# Nanobody design against a Neisseria phage associated protein

The target is a phage associated protein from Neisseria, or possibly one domain of it.

Target sequence: MIDKQTFLQAFIVHLQVNQIPFKEKSDHIHLSQSNQRFFLEMIAYENGTFETLITDLGNGSFAKREQGEWVDANDLKARLLSYQDILNKAR

The site is a face of beta strands and adjoining loops that mixes hydrophobic, polar and charged side chains. The binder is a nanobody, which meets it with three variable loops (CDR1 to CDR3) and part of its framework.

Starting nanobody: EVQLVESGGGLVQPGRSLTLSCAASGFTLSDYLAGWYRQAPGKQRELVAAIFDEGTIYADSVKGRFTISRDNAKNSIYLQMNSLRPEDTALYYCAAFGGYLNIEAYWGQGTQVTVSS

This is the structural model for those sequences.
């Protein structure tokens, strides 16, 4: 709990360095990333939870929908990397 | 309660233009990724264009000819279709899906665009 804000700020720096669009709100961040096939949204909450939605733009369905908990900034980065792998592998 | 309603379809000659409109009711369209899809007979439905706060996405086959836009005050999106070709003939659907806490998908019934000489 005490370090969640610090971890979110570290994650924001990662998004900034990698030029990933995001919006910062009082208790969460919402990032998005897309290509011509997939649209990724990931929300990381200050309370240590997250939500992810990957939309298959080709057919308007959901390729992935995930909710859970995150523990630190490295956990958030690892989750994002796994989602980016989905975007990079055409389905 | 919840509706997406497309309009503006029709029969046009190749090289001409059309503007499609999609009005949403019962929800706020700007909270969603919204877009236009099309389906020709015997083919799979395909993405034409999509819009979200951070940008737009276009199918390669329509880049440079079609432009998606949004008017939040009218709770609507639009598709400007220029330089129409016979292969653009399809039923065009408006859709909204994704967004904060909104994981539902909404689809309109479609508006027919027929491009024929």
């Amino acid at each position: 709990m005490i370090d969640k804000q610090t971890f979110l700020q570290a994650f924001i720096v990662h998004l900034q360095v990698n030029q990933i669009p995001f919006k910062e709100k009082s208790d969460h961040i919402h990032l998005s990333q897309s290509n011509q096939r997939f649209f990724l949204e990931m929300i990381a909450y200050e309370n240590g939870t997250f939500e992810t939605l990957i939309t298959d733009l080709g057919n308007g369905s959901f390729a992935k929908r995930e909710q859970g908990e995150w523990v630190d900034a490295n956990d958030l980065k690892a989750r994002l990397l796994s989602y980016q792998d989905i975007l990079n592998k055409a389905r | 309660e919840v509706q997406l309603v497309e309009s503006g379809g029709g029969l046009v000659q190749p090289g001409r233009s059309l503007t499609l409109s999609c009005a949403a009711s019962g929800f706020t369209l700007s909270d969603y990724l919204a877009g236009w899809y099309r389906q020709a007979p015997g083919k799979q439905r395909e993405l034409v264009a999509a819009i979200f706060d951070e940008g737009t996405i276009y199918a390669d086959s329509v880049k440079g000819r079609f432009t998606i836009s949004r008017d939040n005050a009218k709770n609507s999106i639009y598709l400007q279709m220029n330089s129409l070709r016979p292969e653009d003939t399809a039923l065009y659907y408006c859709a909204a899906f994704g967004g904060y806490l909104n994981i539902e998908a909404y689809w309109g019934q479609g508006t027919q665009v027929t491009v024929s000489s």

Residues are numbered sequentially along each chain, not by an antibody scheme. All structures and effects described here are a model's predictions, plausible but untested by experiment. Each design makes substitutions in the running best, initially the starting nanobody, and is compared with it.

## CDR3 and CDR2 on the strand face

Gly98Thr adds a side chain at a CDR3 position that only grazes target Glu41, Leu53 and Phe62. Affinity is expected to stay about the same, so the substitution is not kept. Thr98 still only brushes target Glu41 and Leu53. The pose shifts, bringing the framework against target Asn59 and Gly60 while binder Asp60 loses its hydrogen bond to target Gln36, changes that may offset each other.

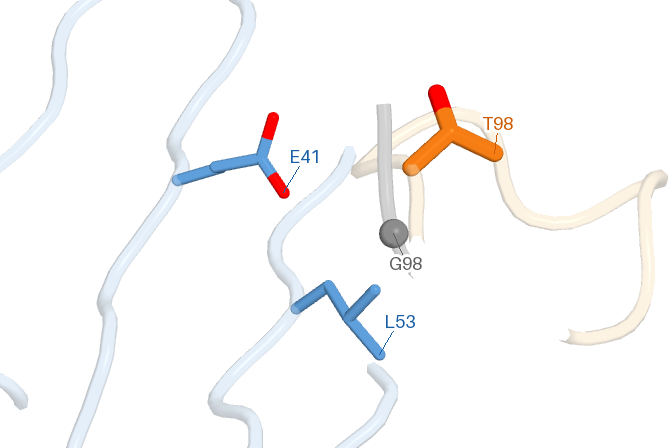
Gly98Thr beside target Glu41 and Leu53, with the old side chain gray, the new one orange and target residues blue. Each close-up shows one of several predicted models, with close polar atoms joined by dashes; the text follows the consensus of the predictions, so the two can differ.

Gly99Ala adds a methyl group to a residue whose backbone hydrogen bonds to target Glu41. Predicted affinity is essentially unchanged, and the starting nanobody remains the running best. Ala99 lacks that bond here and lies loosely near target Glu41, Ile43, Glu51 and Leu53, apparently adding little packing.

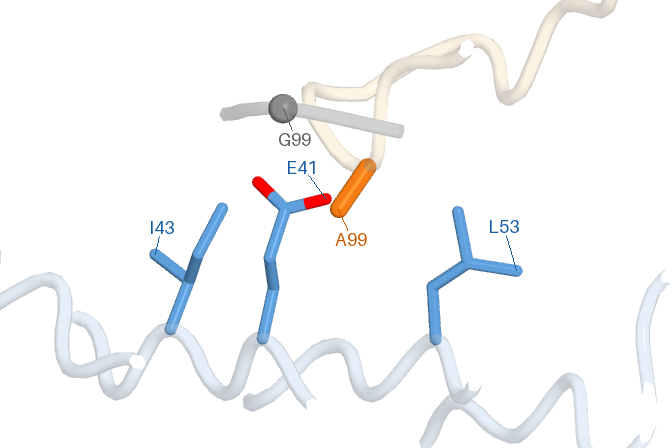
Gly99Ala near target Glu41, Ile43 and Leu53, with the old binder laid onto the new pose.

Phe97Asp and Gly99Arg replace a ring resting on target Thr55, Leu57 and Gly60 and the glycine bonded to target Glu41. The pair is expected to reduce affinity greatly and is dropped. The model cannot place this binder reliably. Putting a charge on a largely nonpolar patch and crowding position 99 are both possible causes.

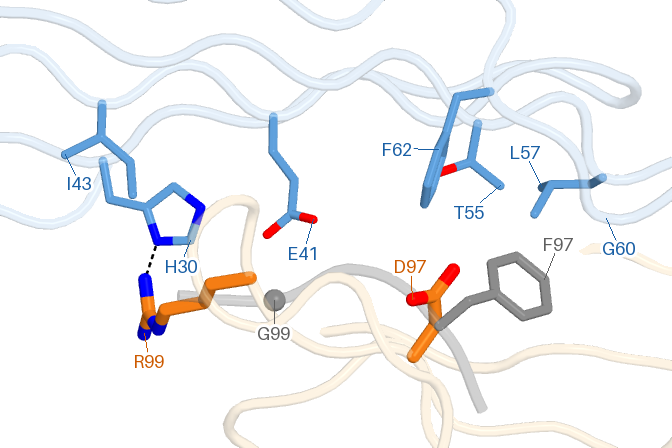
Phe97Asp and Gly99Arg among target Glu41, Ile43, Thr55, Leu57 and Gly60.

Ile57Asp, Tyr100Ser and Ile103Val alter residues that lie against target Gln36, His30 and Arg65, respectively. Together they are expected to reduce affinity, and none is kept. The resulting pose is uncertain. Each substitution removes nonpolar surface, which may explain the loss.

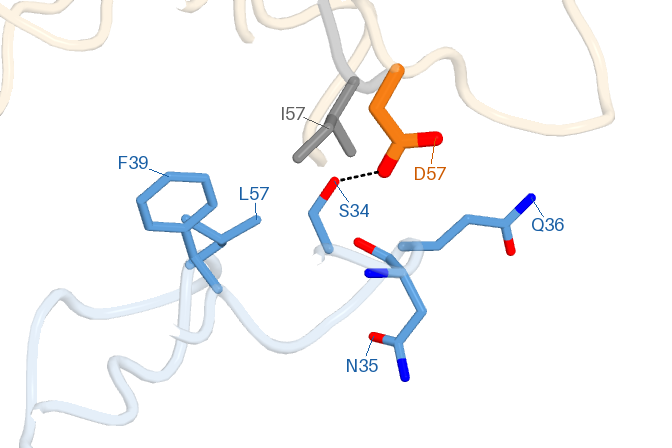
Ile57Asp near target Ser34, Asn35, Gln36 and Phe39.

The next design combines Glu54Tyr, Gly98His and Tyr100Ser. Binder Glu54 skims target Pro21, Lys23 and Ser32, Gly98 has only its glancing contacts, and Tyr100 leans on target His30. Reduced affinity is expected, so the running best stands. No dependable pose emerges. Loss of the Tyr100 ring is shared with the previous design and is a suspect, though neither isolates it.

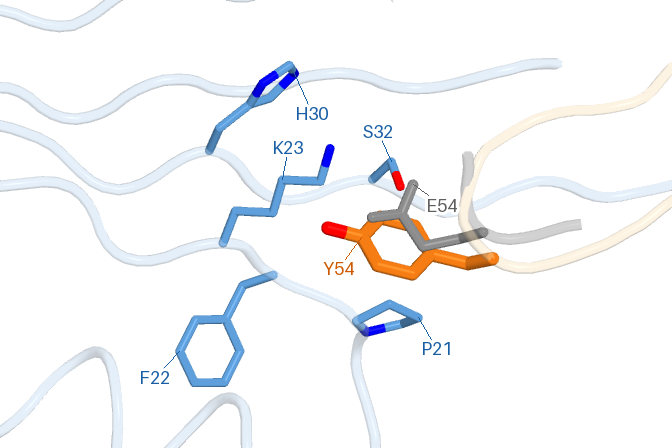
Glu54Tyr near target Pro21, Lys23, His30 and Ser32.

## CDR3 around target Leu53 and Arg65

Gly99Ala returns alongside Ile103Phe. The glycine hydrogen bonds to target Glu41, and the isoleucine rests on target Arg65. This design is expected to enhance affinity and becomes the running best.

Phe103 spreads over target Glu51, Leu53, Arg65 and Gln67, with a backbone hydrogen bond to that arginine. Ala99 keeps the bond to target Glu41 and meets Ile43. The pose shifts too, adding contacts with target Thr55, Asn59 and Gly60 and giving up the bond to Gln36. Since Gly99Ala alone is neutral, the gain probably depends on Phe103, perhaps helped by the alanine. A flat ring suits a surface formed by leucine and the carbon stems of long polar side chains.

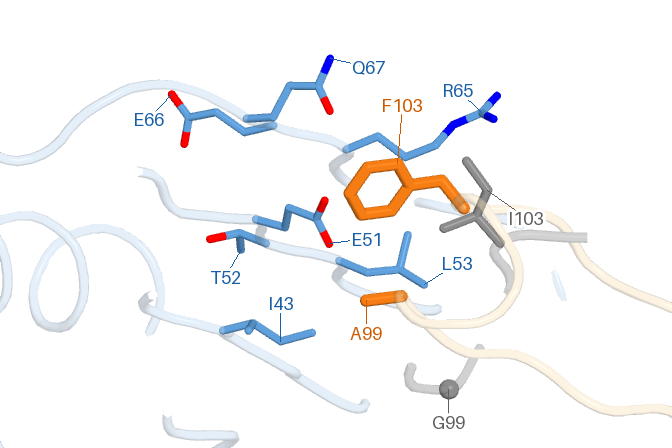
Ile103Phe and Gly99Ala with target Ile43, Glu51, Leu53, Arg65 and Gln67.

Gly98Thr is now made in this new background, where the glycine grazes target Glu41 and Leu53. It is expected to enhance affinity and is carried forward. Thr98 itself hardly engages the target, but binder Ala99 settles onto target Glu41 and Leu53, and binder Phe103 reaches target Phe62 while losing its backbone bond. The branched threonine may restrain the loop in a shape that helps these neighbors, which would explain why it is neutral before they are present.

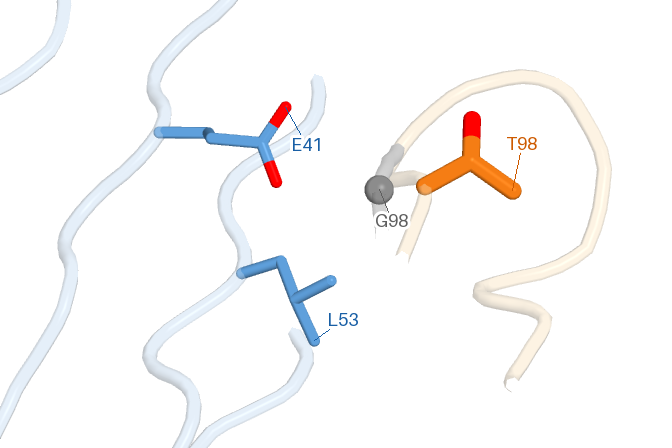
Gly98Thr next to target Glu41 and Leu53.

## The patch around target Phe39, Leu57 and Phe62

Leu33Met, Glu104Arg and Ala105Ser come together. Leu33 in CDR1 sits on target Phe39, Thr55 and Leu57, while target Phe62 is brushed by binder Glu104 and contacted more firmly by Ala105. Enhanced affinity is expected, and all three join the running best. The new residues have the same partners as the old, so the contacts do not explain the gain or show which substitution supplies it.

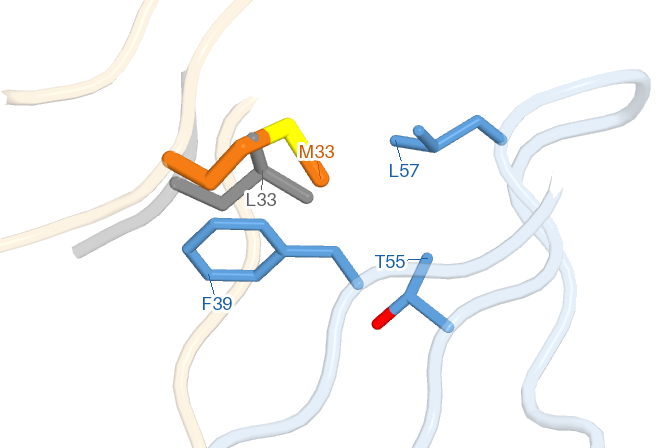
Leu33Met with target Phe39, Thr55 and Leu57.

Met33Phe and Thr98Gly change the methionine on that patch and the threonine lying loosely by target Glu41 and Leu53. The design is expected to reduce affinity sharply and is set aside. Phe33 holds target Phe39 and Leu57 but loses Thr55, and Gly98 remains marginal. In the framework, Tyr37 leaves target Gly60, and Leu47 loses its packing and backbone hydrogen bond with target Gly58. A rigid ring may push the framework off this loop, while glycine may loosen CDR3.

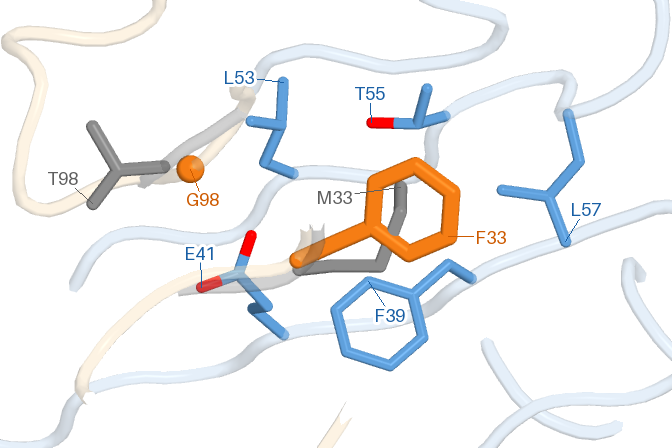
Met33Phe and Thr98Gly with target Phe39, Glu41, Leu53, Thr55 and Leu57.

## From target Lys23 across to Leu57

Asp53Phe replaces the CDR2 residue that forms a salt bridge with target Lys23. It comes with Tyr100Trp, where the tyrosine now hydrogen bonds to target His28 and lies against His28, His30 and Ile43. A large reduction in affinity is expected, and neither is kept.

Phe53 contacts target Pro21, Phe22, Lys23, Leu31 and Ser32, but cannot pair with the lysine's charge. Trp100 retains only target Ile43, and contacts with target Thr55 and Gly58 are lost elsewhere. The added aromatic bulk seems a poor exchange for matched polar interactions.

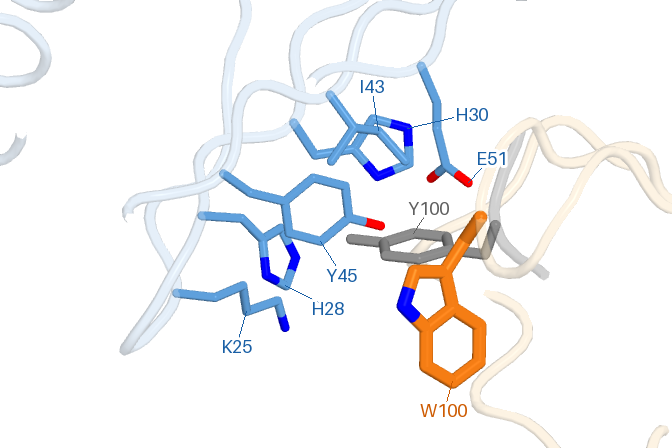
Tyr100Trp among target His28, His30, Ile43 and Tyr45.

Ala50Phe enlarges a CDR2 residue that just reaches target Leu57. It is expected to reduce affinity, so alanine stays. The ring does press on that leucine, but binder Met33 loses its own contact there, and binder Phe52 leaves target Ser34. Phe50 probably competes for space that its neighbors already use.

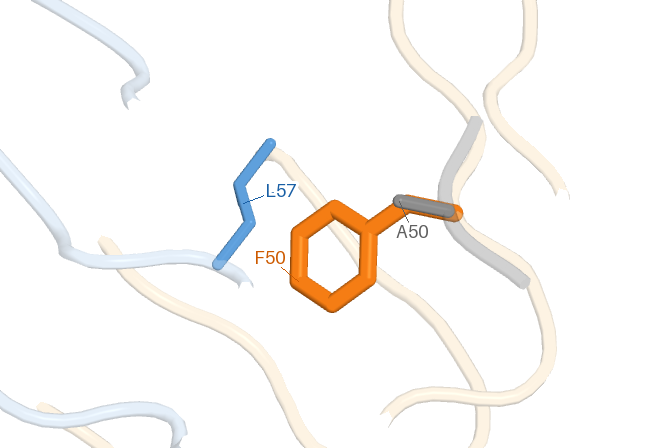
Ala50Phe beside target Leu57.

Asp31Glu and Tyr32Phe are conservative CDR1 substitutions. Asp31 forms a salt bridge with target Lys23, whereas Tyr32 has no lasting contact with the target. The pair is expected to enhance affinity and is carried forward. Neither new residue touches the target consistently, so this salt bridge is gone and the contacts leave the improvement unexplained.

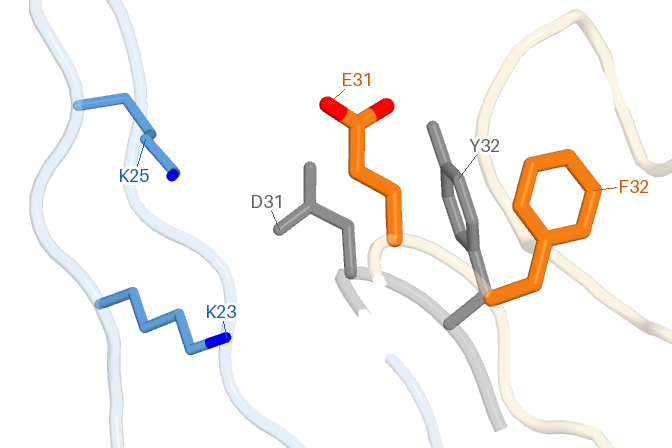
Asp31Glu and Tyr32Phe with target Lys23 and Lys25.

Glu54Tyr and Thr98Tyr put rings into CDR2 and CDR3. In the running best, Glu54 rests on target Pro21 and hydrogen bonds to Ser32, while binder Thr98 skims target Glu41 and Leu53. The substitutions are expected to reduce affinity greatly and are dropped.

Tyr54 lies along target Pro21, Ser32 and Gln33 and hydrogen bonds to the target backbone from Ser32 to Ser34. Tyr98 takes up target His30, while binder Tyr100 loses that contact and its bond to target His28, meeting Tyr45 instead. Binder Ala99 also leaves target Ile43. This rearrangement of CDR3 may outweigh the new bonds.

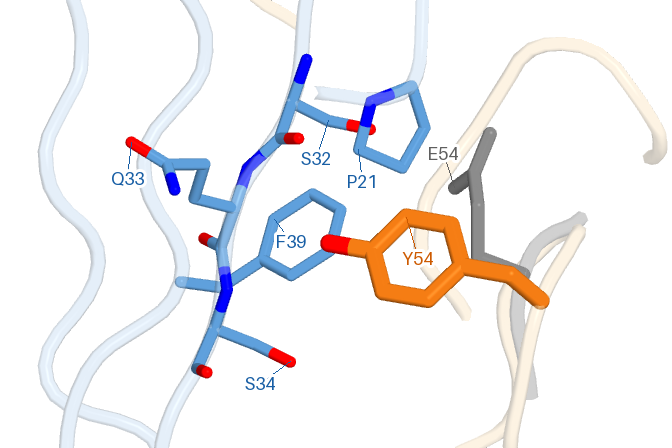
Glu54Tyr with target Pro21, Ser32, Gln33 and Ser34.

Phe52Leu changes a CDR2 ring that covers target Ser34 and Phe39. Reduced affinity is expected, and phenylalanine is retained. Leu52 reaches only target Phe39, while binder Met33 and Glu54 slip off target Thr55 and Pro21, respectively. The larger ring likely both fills this spot and positions the surrounding residues.

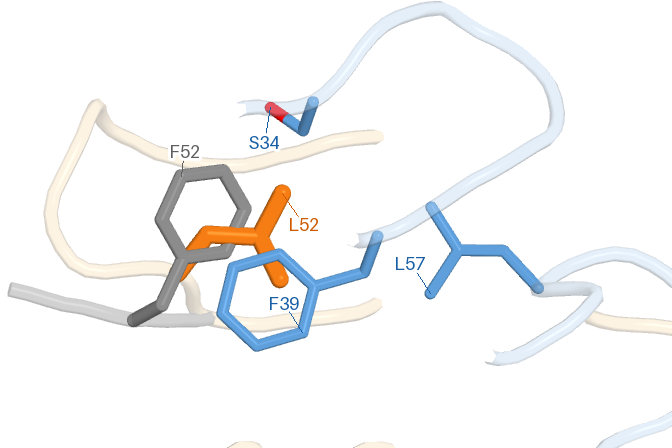
Phe52Leu with target Ser34, Phe39 and Leu57.

## CDR3 from target His28 to Gln67

Met33Leu, Ala99Gly and Phe103Ile restore starting residues. Met33 sits on target Phe39, Thr55 and Leu57; Ala99 on target Glu41, Ile43 and Leu53; and Phe103 across target Glu51 to Leu53, Phe62 and Arg65 to Gln67. The reversal is expected to reduce affinity steeply and is not kept.

Leu33 misses target Thr55, Gly99 keeps only its backbone bond, and Ile103 makes no stable contact. Binder Leu101 gains a hold on target Glu51, apparently too little to replace the lost packing.

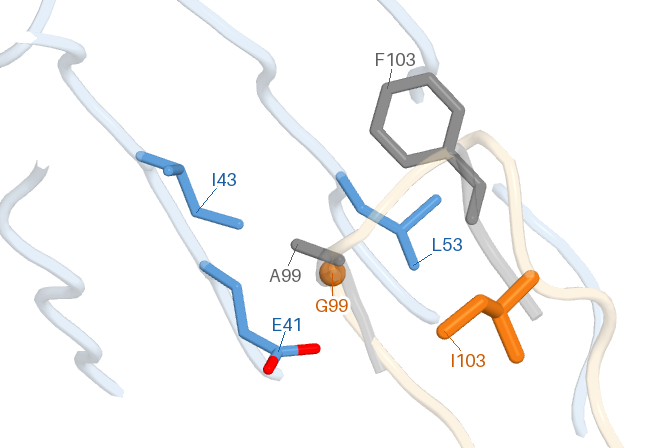
Phe103Ile and Ala99Gly near target Glu41, Ile43 and Leu53, with the old binder laid onto the new pose.

Thr98His and Tyr100Gln replace the threonine near target Glu41 and Leu53 and the tyrosine on target His28, His30 and Ile43. They are expected to reduce affinity greatly, leaving the running best unchanged. His98 contacts target His30. Gln100 keeps target Ile43 and hydrogen bonds to Tyr45, but loses both target histidines. As with Tyr98, binder Ala99 comes off target Ile43, suggesting that a ring at position 98 distorts the loop, although removing Tyr100 could matter as much.

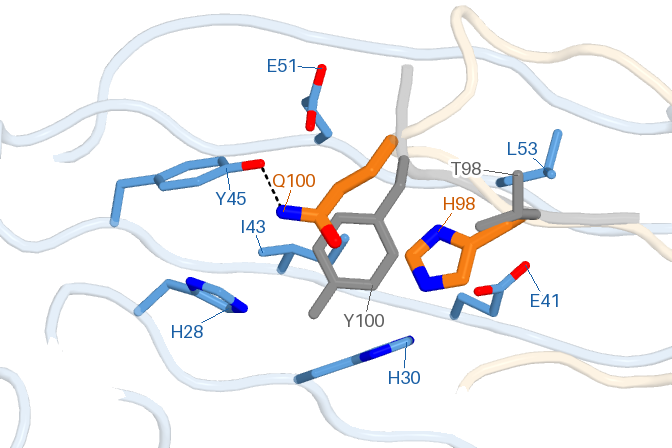
Tyr100Gln and Thr98His among target His28, His30, Ile43 and Tyr45.

## The whole interface

The best design overall carries Asp31Glu, Tyr32Phe, Leu33Met, Gly98Thr, Gly99Ala, Ile103Phe, Glu104Arg and Ala105Ser. Together they are expected to enhance affinity greatly over the starting nanobody, and the interface is modelled with confidence.

Final nanobody: EVQLVESGGGLVQPGRSLTLSCAASGFTLSEFMAGWYRQAPGKQRELVAAIFDEGTIYADSVKGRFTISRDNAKNSIYLQMNSLRPEDTALYYCAAFTAYLNFRSYWGQGTQVTVSS

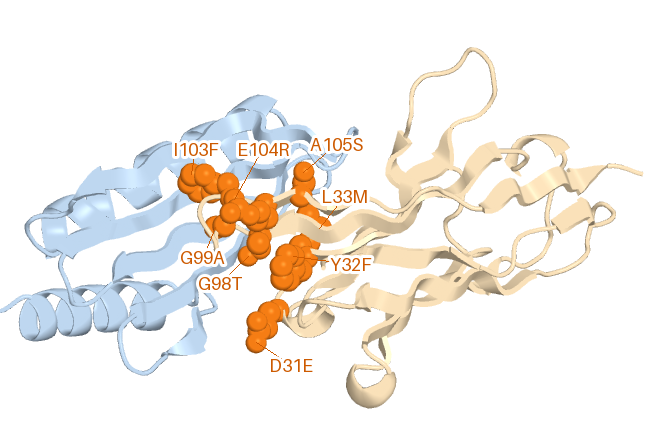
The final complex, with the target pale blue, the binder pale orange and side chains that differ from the start as orange spheres.

The predictions favor a CDR3 that lies closely across the target's strands. That means phenylalanine at 103 over target Leu53 and Arg65, tyrosine at 100 against target His28 and His30, and phenylalanine at 97 by target Thr55 and Gly60. Compact residues suit the positions between them, with Thr98 and Ala99 favored in the company of Phe103.

Elsewhere they favor flexible, hydrophobic Met33 and aromatic Phe52 on the patch around target Phe39, with a small residue at binder position 50. Acidic Asp53 pairs with target Lys23, and binder Glu54 hydrogen bonds to target Ser32. Framework Tyr37, Leu47 and Trp107 hold the target loop from Leu57 to Gly60.

The predictions disfavor designs with rings at binder positions 33, 50, 53 or 98, charges at 97 and 99, or replacements for Phe52 or Tyr100, though most of these are tested only in combination. On this surface, a bulky residue's new contacts tend not to improve predicted affinity when its neighbors lose theirs.